# Shaping a nanobody against SecA

The target was preprotein translocase subunit SecA, from Bacillales.

Target sequence: MFAVHFMEKNMVILTQVLRDIPSIDDDLKIKGRKGKVINVQETEENGIQVQVEFEKVVDKSKTSVKDLGKKKRK

Starting nanobody, numbered sequentially along its chain: QVQLQESGGGLVQAGGSLRLSCAASGRSISGLNVGWYRQAPGKEREFVATIDTDGDTDYADSVKGRFTISRDNAKNTVYLQMNSLKPEDTAVYYCAATELDIIFISAGGASGYDYWGQGTQVTVSS

Structure prediction before any mutation:
């Protein structure tokens, strides 16, 4: 079991206990955001820092002008 | 704790279709990320498809356009519709689930799942 700290740039966005350490180039999704592991660093006692580069977010199209009050489509 | 049971496997000719079911018991799947994996004899288990709690899906390149994963939280069941089956799709298919906020969607991602079913055999003949 490893404590894995998933990081976006210099900020930890999720910490999970995993049986296996993620590998560079692994594809993953965290809270709906797709990303790729770009770096893995072992820290102290079973601590692992995993750098993730997320795909460009198109949140403007999801929450943008004329989302038509999403809930009104029905 | 959740128990997963796959069903719907069997023998089918190439070009045919099957629908696999993953029925959950013990708790609701509404809070779980669910995936399908498969393992052919002599090969490593490989990722097939996932569906998250919001219904977003991801597929292995080898099955895109042919397989569709879906969930029915009211029936506590996840489905894998397999169309245009090929002999290469022959494998034991496993359903897996996790409550983690992370889903691995590549070959190494199986390690992120806490619950696994027993598997169902799918055999595609030429």
């Amino acid at each position: 079991m490893f404590a894995v700290h998933f990081m976006e740039k210099n900020m930890v966005i999720l910490t999970q206990v995993l049986r296996d350490i993620p590998s560079i180039d692994d594809d993953l999704k965290i809270k709906g955001r797709k990303g790729k592991v770009i770096n893995v660093q072992e820290t102290e006692e079973n601590g692992i820092q995993v750098q993730v580069e997320f795909e460009k977010v198109v949140d403007k199209s999801k929450t943008s002008v004329k989302d038509l009050g999403k809930k009104k489509r029905k | 704790q959740v128990q997963l049971q796959e069903s719907g496997g069997g023998l089918v000719q190439a070009g045919g279709s099957l629908r696999l079911s993953c029925a959950a018991s013990g708790r609701s799947i509404s809070g779980l990320n669910v995936g399908w994996y498969r393992q052919a004899p002599g090969k490593e288990r490989e990722f097939v498809a996932t569906i998250d709690t919001d219904g977003d899906t991801d597929y292995a390149d080898s099955v895109k356009g042919r397989f569709t994963i879906s969930r029915d939280n009211a029936k506590n069941t996840v489905y894998l519709q397999m169309n245009s089956l090929k002999p290469e799709d022959t494998a034991v298919y496993y359903c897996a689930a996790t409550e983690l906020d992370i889903i691995f969607i590549s070959a190494g991602g199986a390690s992120g799942y806490d619950y696994w079913g027993q598997g169902t055999q799918v055999t595609v003949s030429s």

Every structure and every effect on binding described here came from computation rather than experiment.

## CDR3 along the target's strand

The way I see it, the binder mutations D101→W and F104→M were a predicted loss for binding. D101 had contacted target L14 and K31, pairing backbones with the latter, while F104 lay against target L18, P22 and L28. The mutant could not be placed reliably. That hydrophobic patch may have preferred a phenyl ring, though the bulky tryptophan could also have been responsible. The starting design remained the running best.

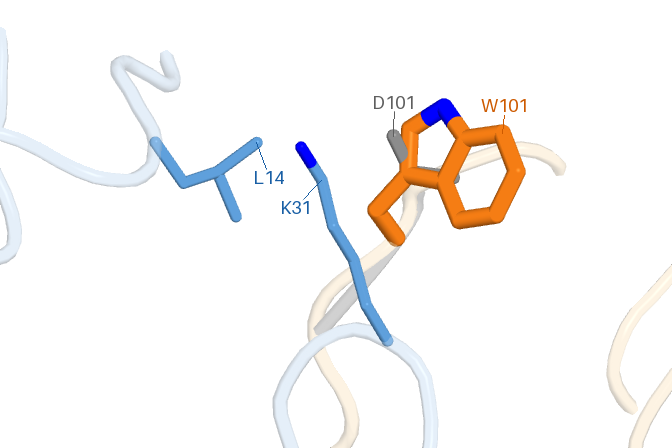
Binder D101→W beside target L14 and K31, with the old side chain gray, the new one orange and target residues blue. Throughout, dashed lines are the polar contacts of just the one model drawn; some don't hold up in repeat predictions, and the text doesn't count them.

For I105→L, G108→R, G112→L and Y113→W, the computed verdict was strongly favorable. L105 kept the backbone hydrogen bond to target D27 and additionally reached target K34. The other positions had lacked stable contacts. Now R108 formed a salt bridge with target D26, touched S23 and hydrogen-bonded to the I24 backbone; L112 met target D20; and the W113 backbone bonded to target R19. The wider footprint probably helped, although no single mutation could be credited. This became the running best.

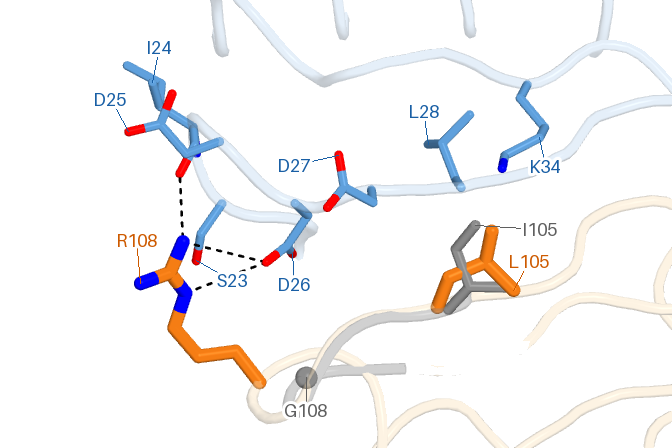
Binder I105→L and G108→R with target S23 through L28 and K34.

The predicted outcome of D56→E, I103→D, F104→Y and L112→H for target engagement was a large loss. D56 had only grazed target K29, whereas I103 had paired backbones with it and packed against it. F104 had occupied the hydrophobic patch, and L112 had touched target D20. No dependable pose emerged, perhaps because polar groups were costly to bury where nonpolar ones had been.

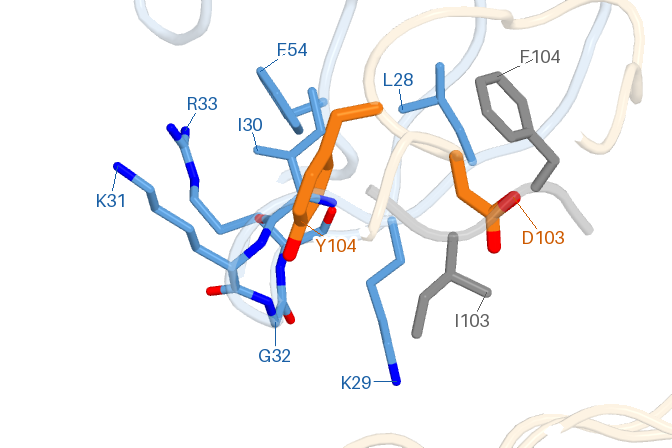
Binder F104→Y and I103→D, laid onto the earlier design's pose, near target L28 through R33 and F54.

Per the model, A107→G with G109→F probably impaired recognition of the target. Binder position 107 made no lasting contact either way. G109 had brushed target D26, and F109 packed against target I21, P22 and D26, but binder S111 lost a hydrogen bond to target D20. The new glycine may have loosened the loop enough to outweigh the added packing.

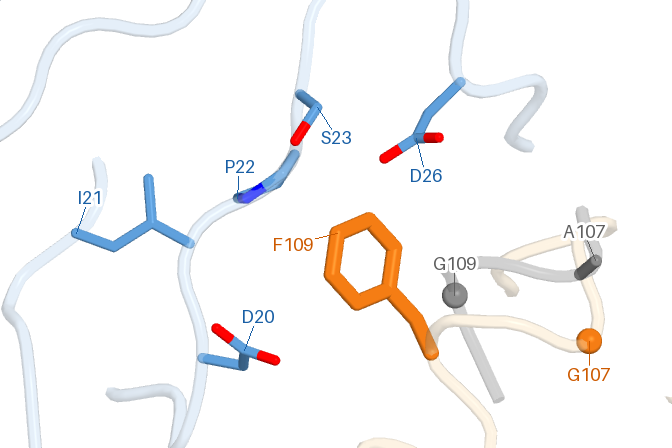
Binder G109→F and A107→G with target D20 through S23 and D26.

## The charged residues around the strand

With D58→N, L105→R, L112→I and W113→F, the binder was predicted to bind far less tightly. D58, in CDR2, had formed salt bridges with target K29 and K34, and L105 had also touched K34. Removing an acid and adding an arginine near these lysines plausibly turned attraction into repulsion. The complex was too uncertain to show what became of the contacts from L112 and W113 to target D20 and R19.

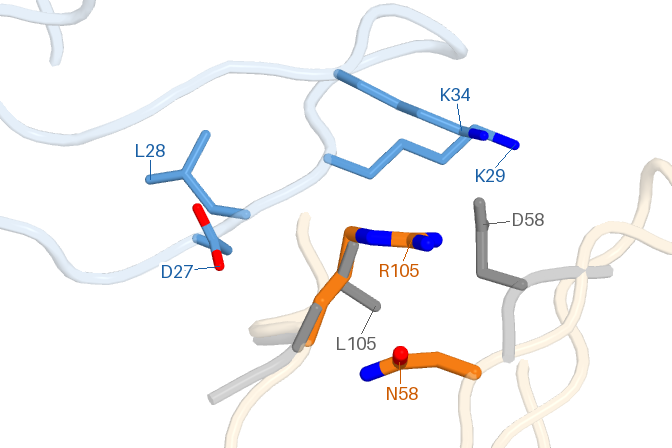
Binder L105→R and D58→N beside target D27, L28, K29 and K34.

As I read the prediction, R108→N, S111→W and W113→E were a loss for binding. N108 still hydrogen-bonded to target D26 but could not form a salt bridge. W111 exchanged hydrogen bonds with target R19 and D20 for packing against D20 and P22, and position 113 let go of target R19. The new packing apparently did not repay the lost polar interactions.

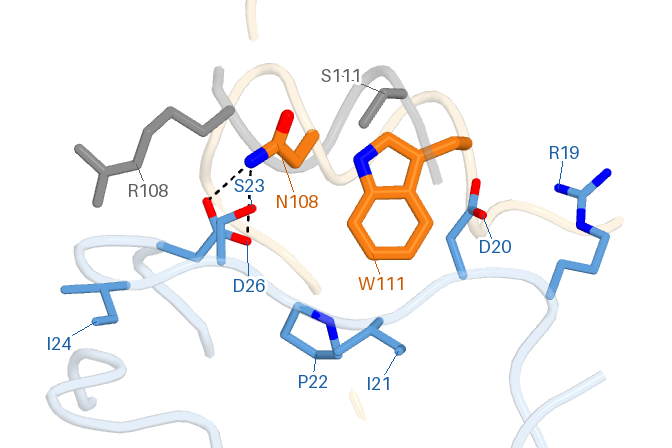
Binder R108→N and S111→W with target R19 through I24 and D26.

For T53→S, D58→N, L105→R and D114→Q, the modelled effect was strongly unfavorable. T53 had made no persistent contact, while D114 had formed a salt bridge with target R19. Like the earlier mutant containing D58→N and L105→R, this one found no convincing placement, strengthening the suspicion that the target's K29 and K34 disfavored a more positive partner.

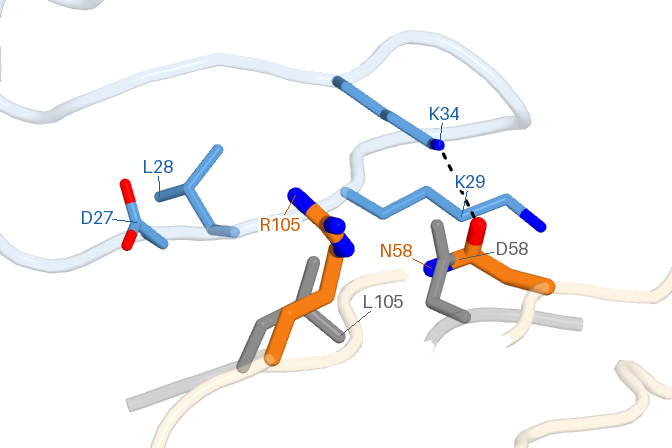
Binder L105→R and D58→N near target D27 through K29 and K34.

## The CDR3 stem and the hydrophobic face

The computed outcome of D101→G, I102→V, R108→G and L112→D was essentially no change. G101 traded packing against target L14 for a backbone hydrogen bond to Q16. V102 retained target F6, L28 and I30 and added L14. G108 gave up the salt bridge to target D26, while D112 touched target L18 and bonded to the R19 backbone, but sat near the like-charged D20. Gains and losses may have cancelled, and the running best was kept.

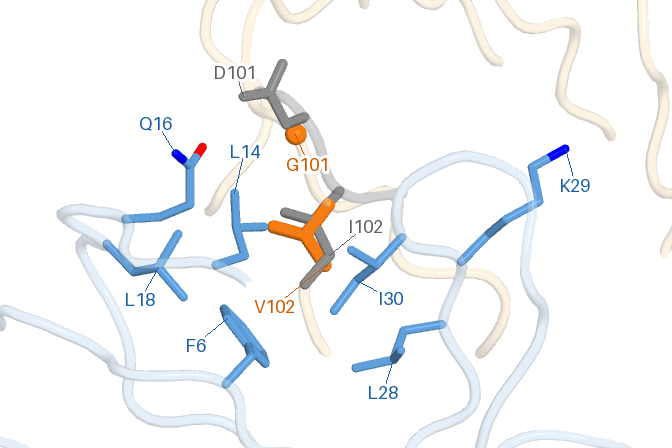
Binder I102→V and D101→G among target F6, L14, Q16, L28 and I30.

According to the model, I102→N with L105→D probably impaired recognition severely. I102 had nestled among target F6, L28 and I30, and L105 had rested on target D27, L28 and K34. The mutant gave no trustworthy pose. A likely reason was the cost of stripping water from polar side chains at these sites, with possible repulsion between binder D105 and target D27.

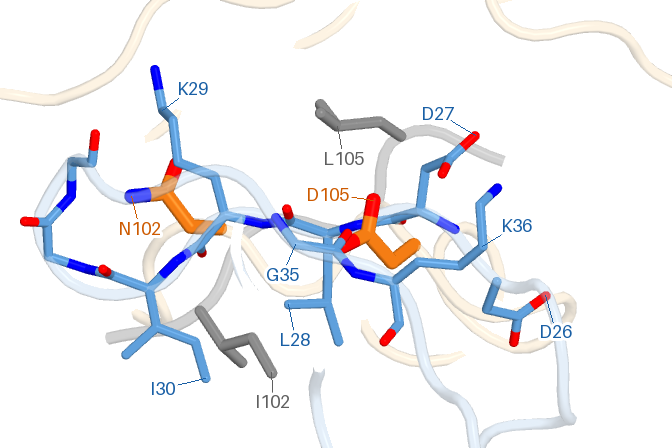
Binder I102→N and L105→D, laid onto the earlier design's pose, along target D26 through G32.

With L100→N, I103→L and D114→Q, the binder appeared in the model to bind less tightly. N100 kept target Q16 but lost L18, and Q114 replaced the salt bridge to target R19 with a backbone hydrogen bond. L103 preserved both backbone pairing and packing with target K29. Either lost contact could have mattered, as could the altered branching at position 103.

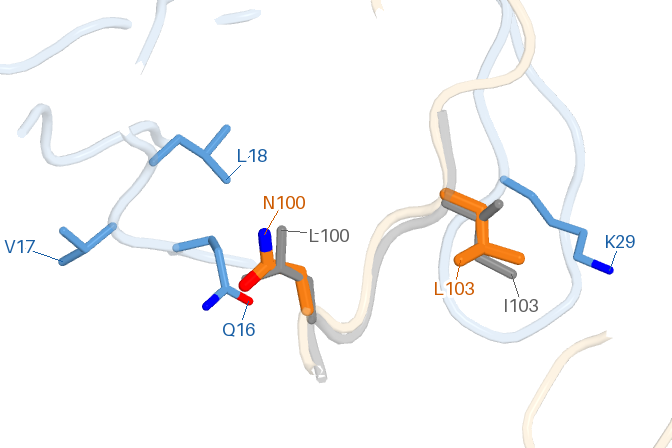
Binder I103→L and L100→N with target Q16, V17, L18 and K29.

## The CDR3 tip and the target's loop

To my eye, G109→F with D114→Q was a predicted gain for binding. Where glycine had only skimmed target D26, F109 spread across target L18, D20, I21 and P22. Q114 lost the salt bridge to target R19, so that bridge was dispensable here. The ring probably supplied useful nonpolar packing, but context mattered: alongside A107→G it had sat differently, without reaching target L18, and that mutant had fared worse. Both mutations entered the running best.

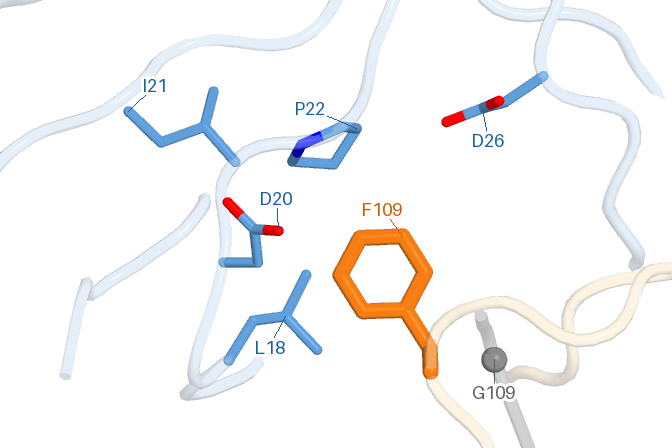
Binder G109→F, with the old binder laid onto the new pose, beside target L18, D20, I21, P22 and D26.

For D52→R, R108→F and L112→N, the prediction was strongly unfavorable. In the running best, D52 had formed a salt bridge with target K29, R108 had made polar contacts with target I21, S23 and D26, and L112 had leaned on target Q16 and L18. No reliable complex was obtained. Each mutation removed chemistry suited to its neighbors, and the charge reversal facing K29 was a particular suspect.

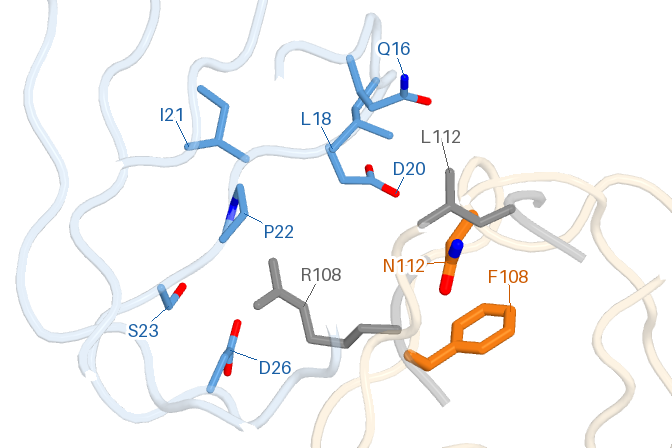
Binder R108→F and L112→N with target Q16, L18, I21, S23 and D26.

## The strand pairing and its surroundings

The expected outcome of E99→N and I103→L for engagement was a large loss. Binder position 99 had no regular partner before or after. L103 kept the backbone hydrogen bond to target K29 but no longer packed against it. Isoleucine branches at its β-carbon and favors an extended backbone, so leucine may have supported the strand pairing less well.

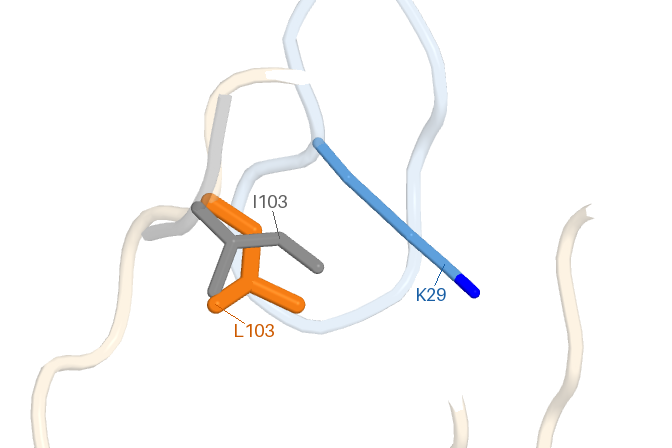
Binder I103→L beside target K29.

Per the model, the binder mutations S28→T, I103→L and A110→E probably impaired recognition greatly. Binder positions 28 and 110 made no sustained contact in either form, and L103 again lost its packing against target K29. This repetition pointed toward I103→L, although it was never tested alone.

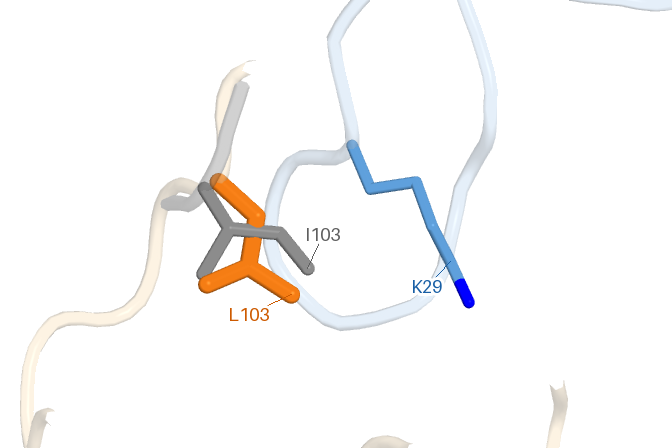
The binder's I103→L mutation with the target's K29.

With L32→Y, E99→N and A110→E, the binder was predicted to bind more tightly. None of these positions held a stable target contact before or after. Binder D101 regained packing against target L14, but the contacts did not otherwise explain the gain. All three mutations joined the running best. Since E99→N and A110→E were tolerated here, I103→L became a still likelier cause of the two preceding losses.

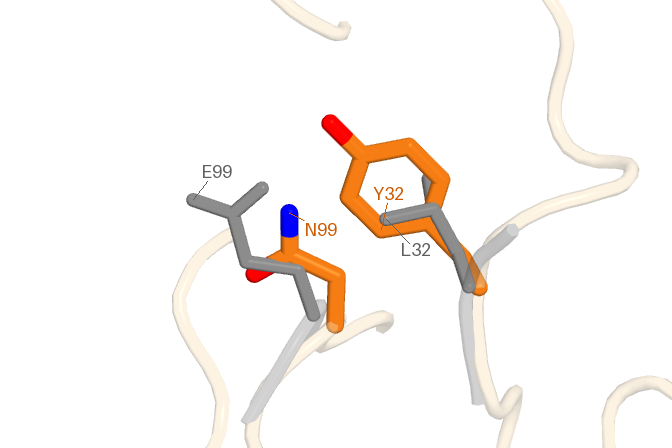
Binder L32→Y and E99→N, with no target residue close enough to be drawn.

The way I see it, D52→W, D101→Q, I103→E and F104→Y were a heavy predicted loss for binding. D52 and I103 had both engaged target K29, D101 had contacted target L14 and K31, and F104 had sat among target F6, P22, D26 and L28. The mutant's position on the target was unresolved. Losing the salt bridge and adding polarity to the paired strand were both plausible causes.

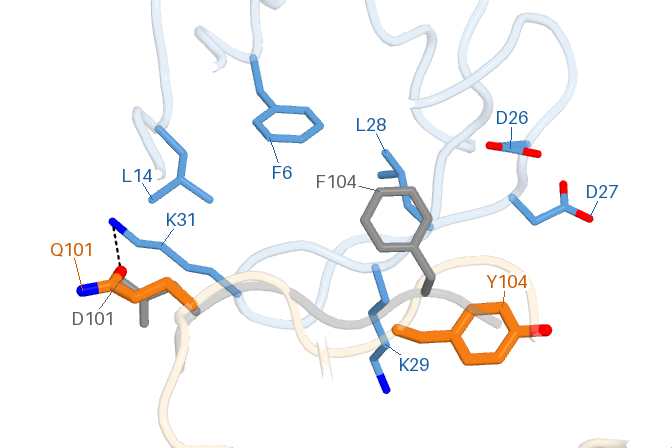
Binder F104→Y and D101→Q with target F6, L14, D26 through K29 and K31.

For D52→E, D101→Q, L105→W and F109→D, the computed verdict was strongly unfavorable. D52 had bridged to target K29, D101 had paired with target K31, L105 had fitted against target D27 through K29 and K34, and F109 had covered target L18, D20 and P22. Without a credible new pose, the reasons stayed tentative: tryptophan may have crowded the strand, and D109 may have been repelled by target D20.

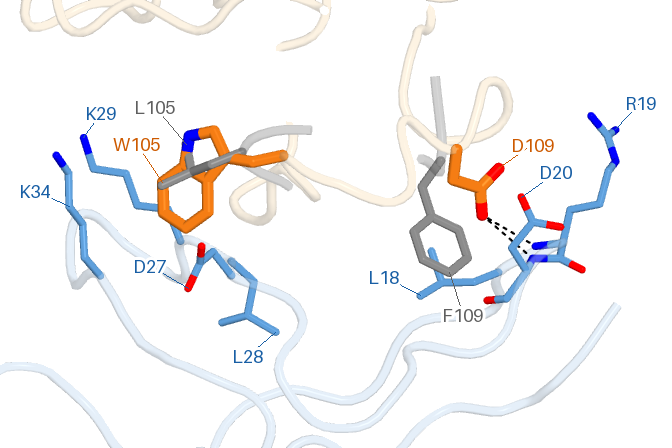
Binder L105→W and F109→D near target L18 through D20, D27 through K29 and K34.

## The interface as a whole

The best design overall carried L32→Y, E99→N, I105→L, G108→R, G109→F, A110→E, G112→L, Y113→W and D114→Q. It was predicted to be far better than the start, and its interface was modelled with confidence.

Final sequence: QVQLQESGGGLVQAGGSLRLSCAASGRSISGYNVGWYRQAPGKEREFVATIDTDGDTDYADSVKGRFTISRDNAKNTVYLQMNSLKPEDTAVYYCAATNLDIIFLSARFESLWQYWGQGTQVTVSS

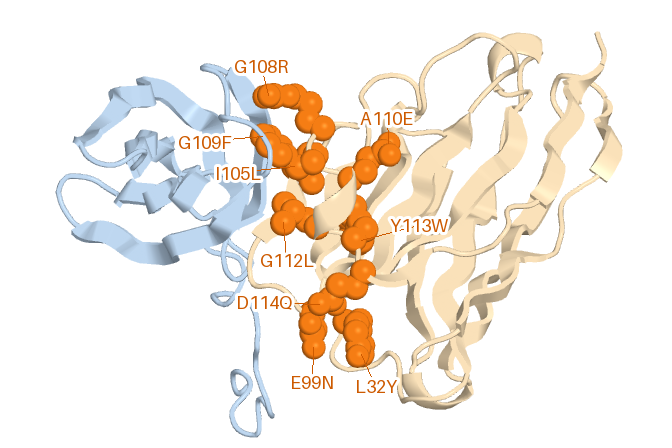
The final complex, with the target pale blue, the binder pale orange and side chains that differ from the start as orange spheres.

The predictions favored a CDR3 that paired its backbone with the target, through binder positions 101, 103 and 105 opposite target K31, K29 and D27. Along this stretch they favored nonpolar side chains: isoleucine or possibly valine at 102, isoleucine at 103, phenylalanine at 104 and leucine at 105. Beside it, they favored the CDR2 aspartates, D52 facing target K29 and D58 facing both K29 and K34.

Farther along CDR3, the best predictions combined R108, between target D20 and D26, with hydrophobic F109 and L112 around target L18, although one mutant lost both R108 and L112 at no net cost. The changes to avoid appeared to be polar side chains at binder positions 102 through 105, leucine at 103, and lost acids or added positive charge near the target's lysines. Because every mutant combined several mutations, these preferences remained inferences from computed results.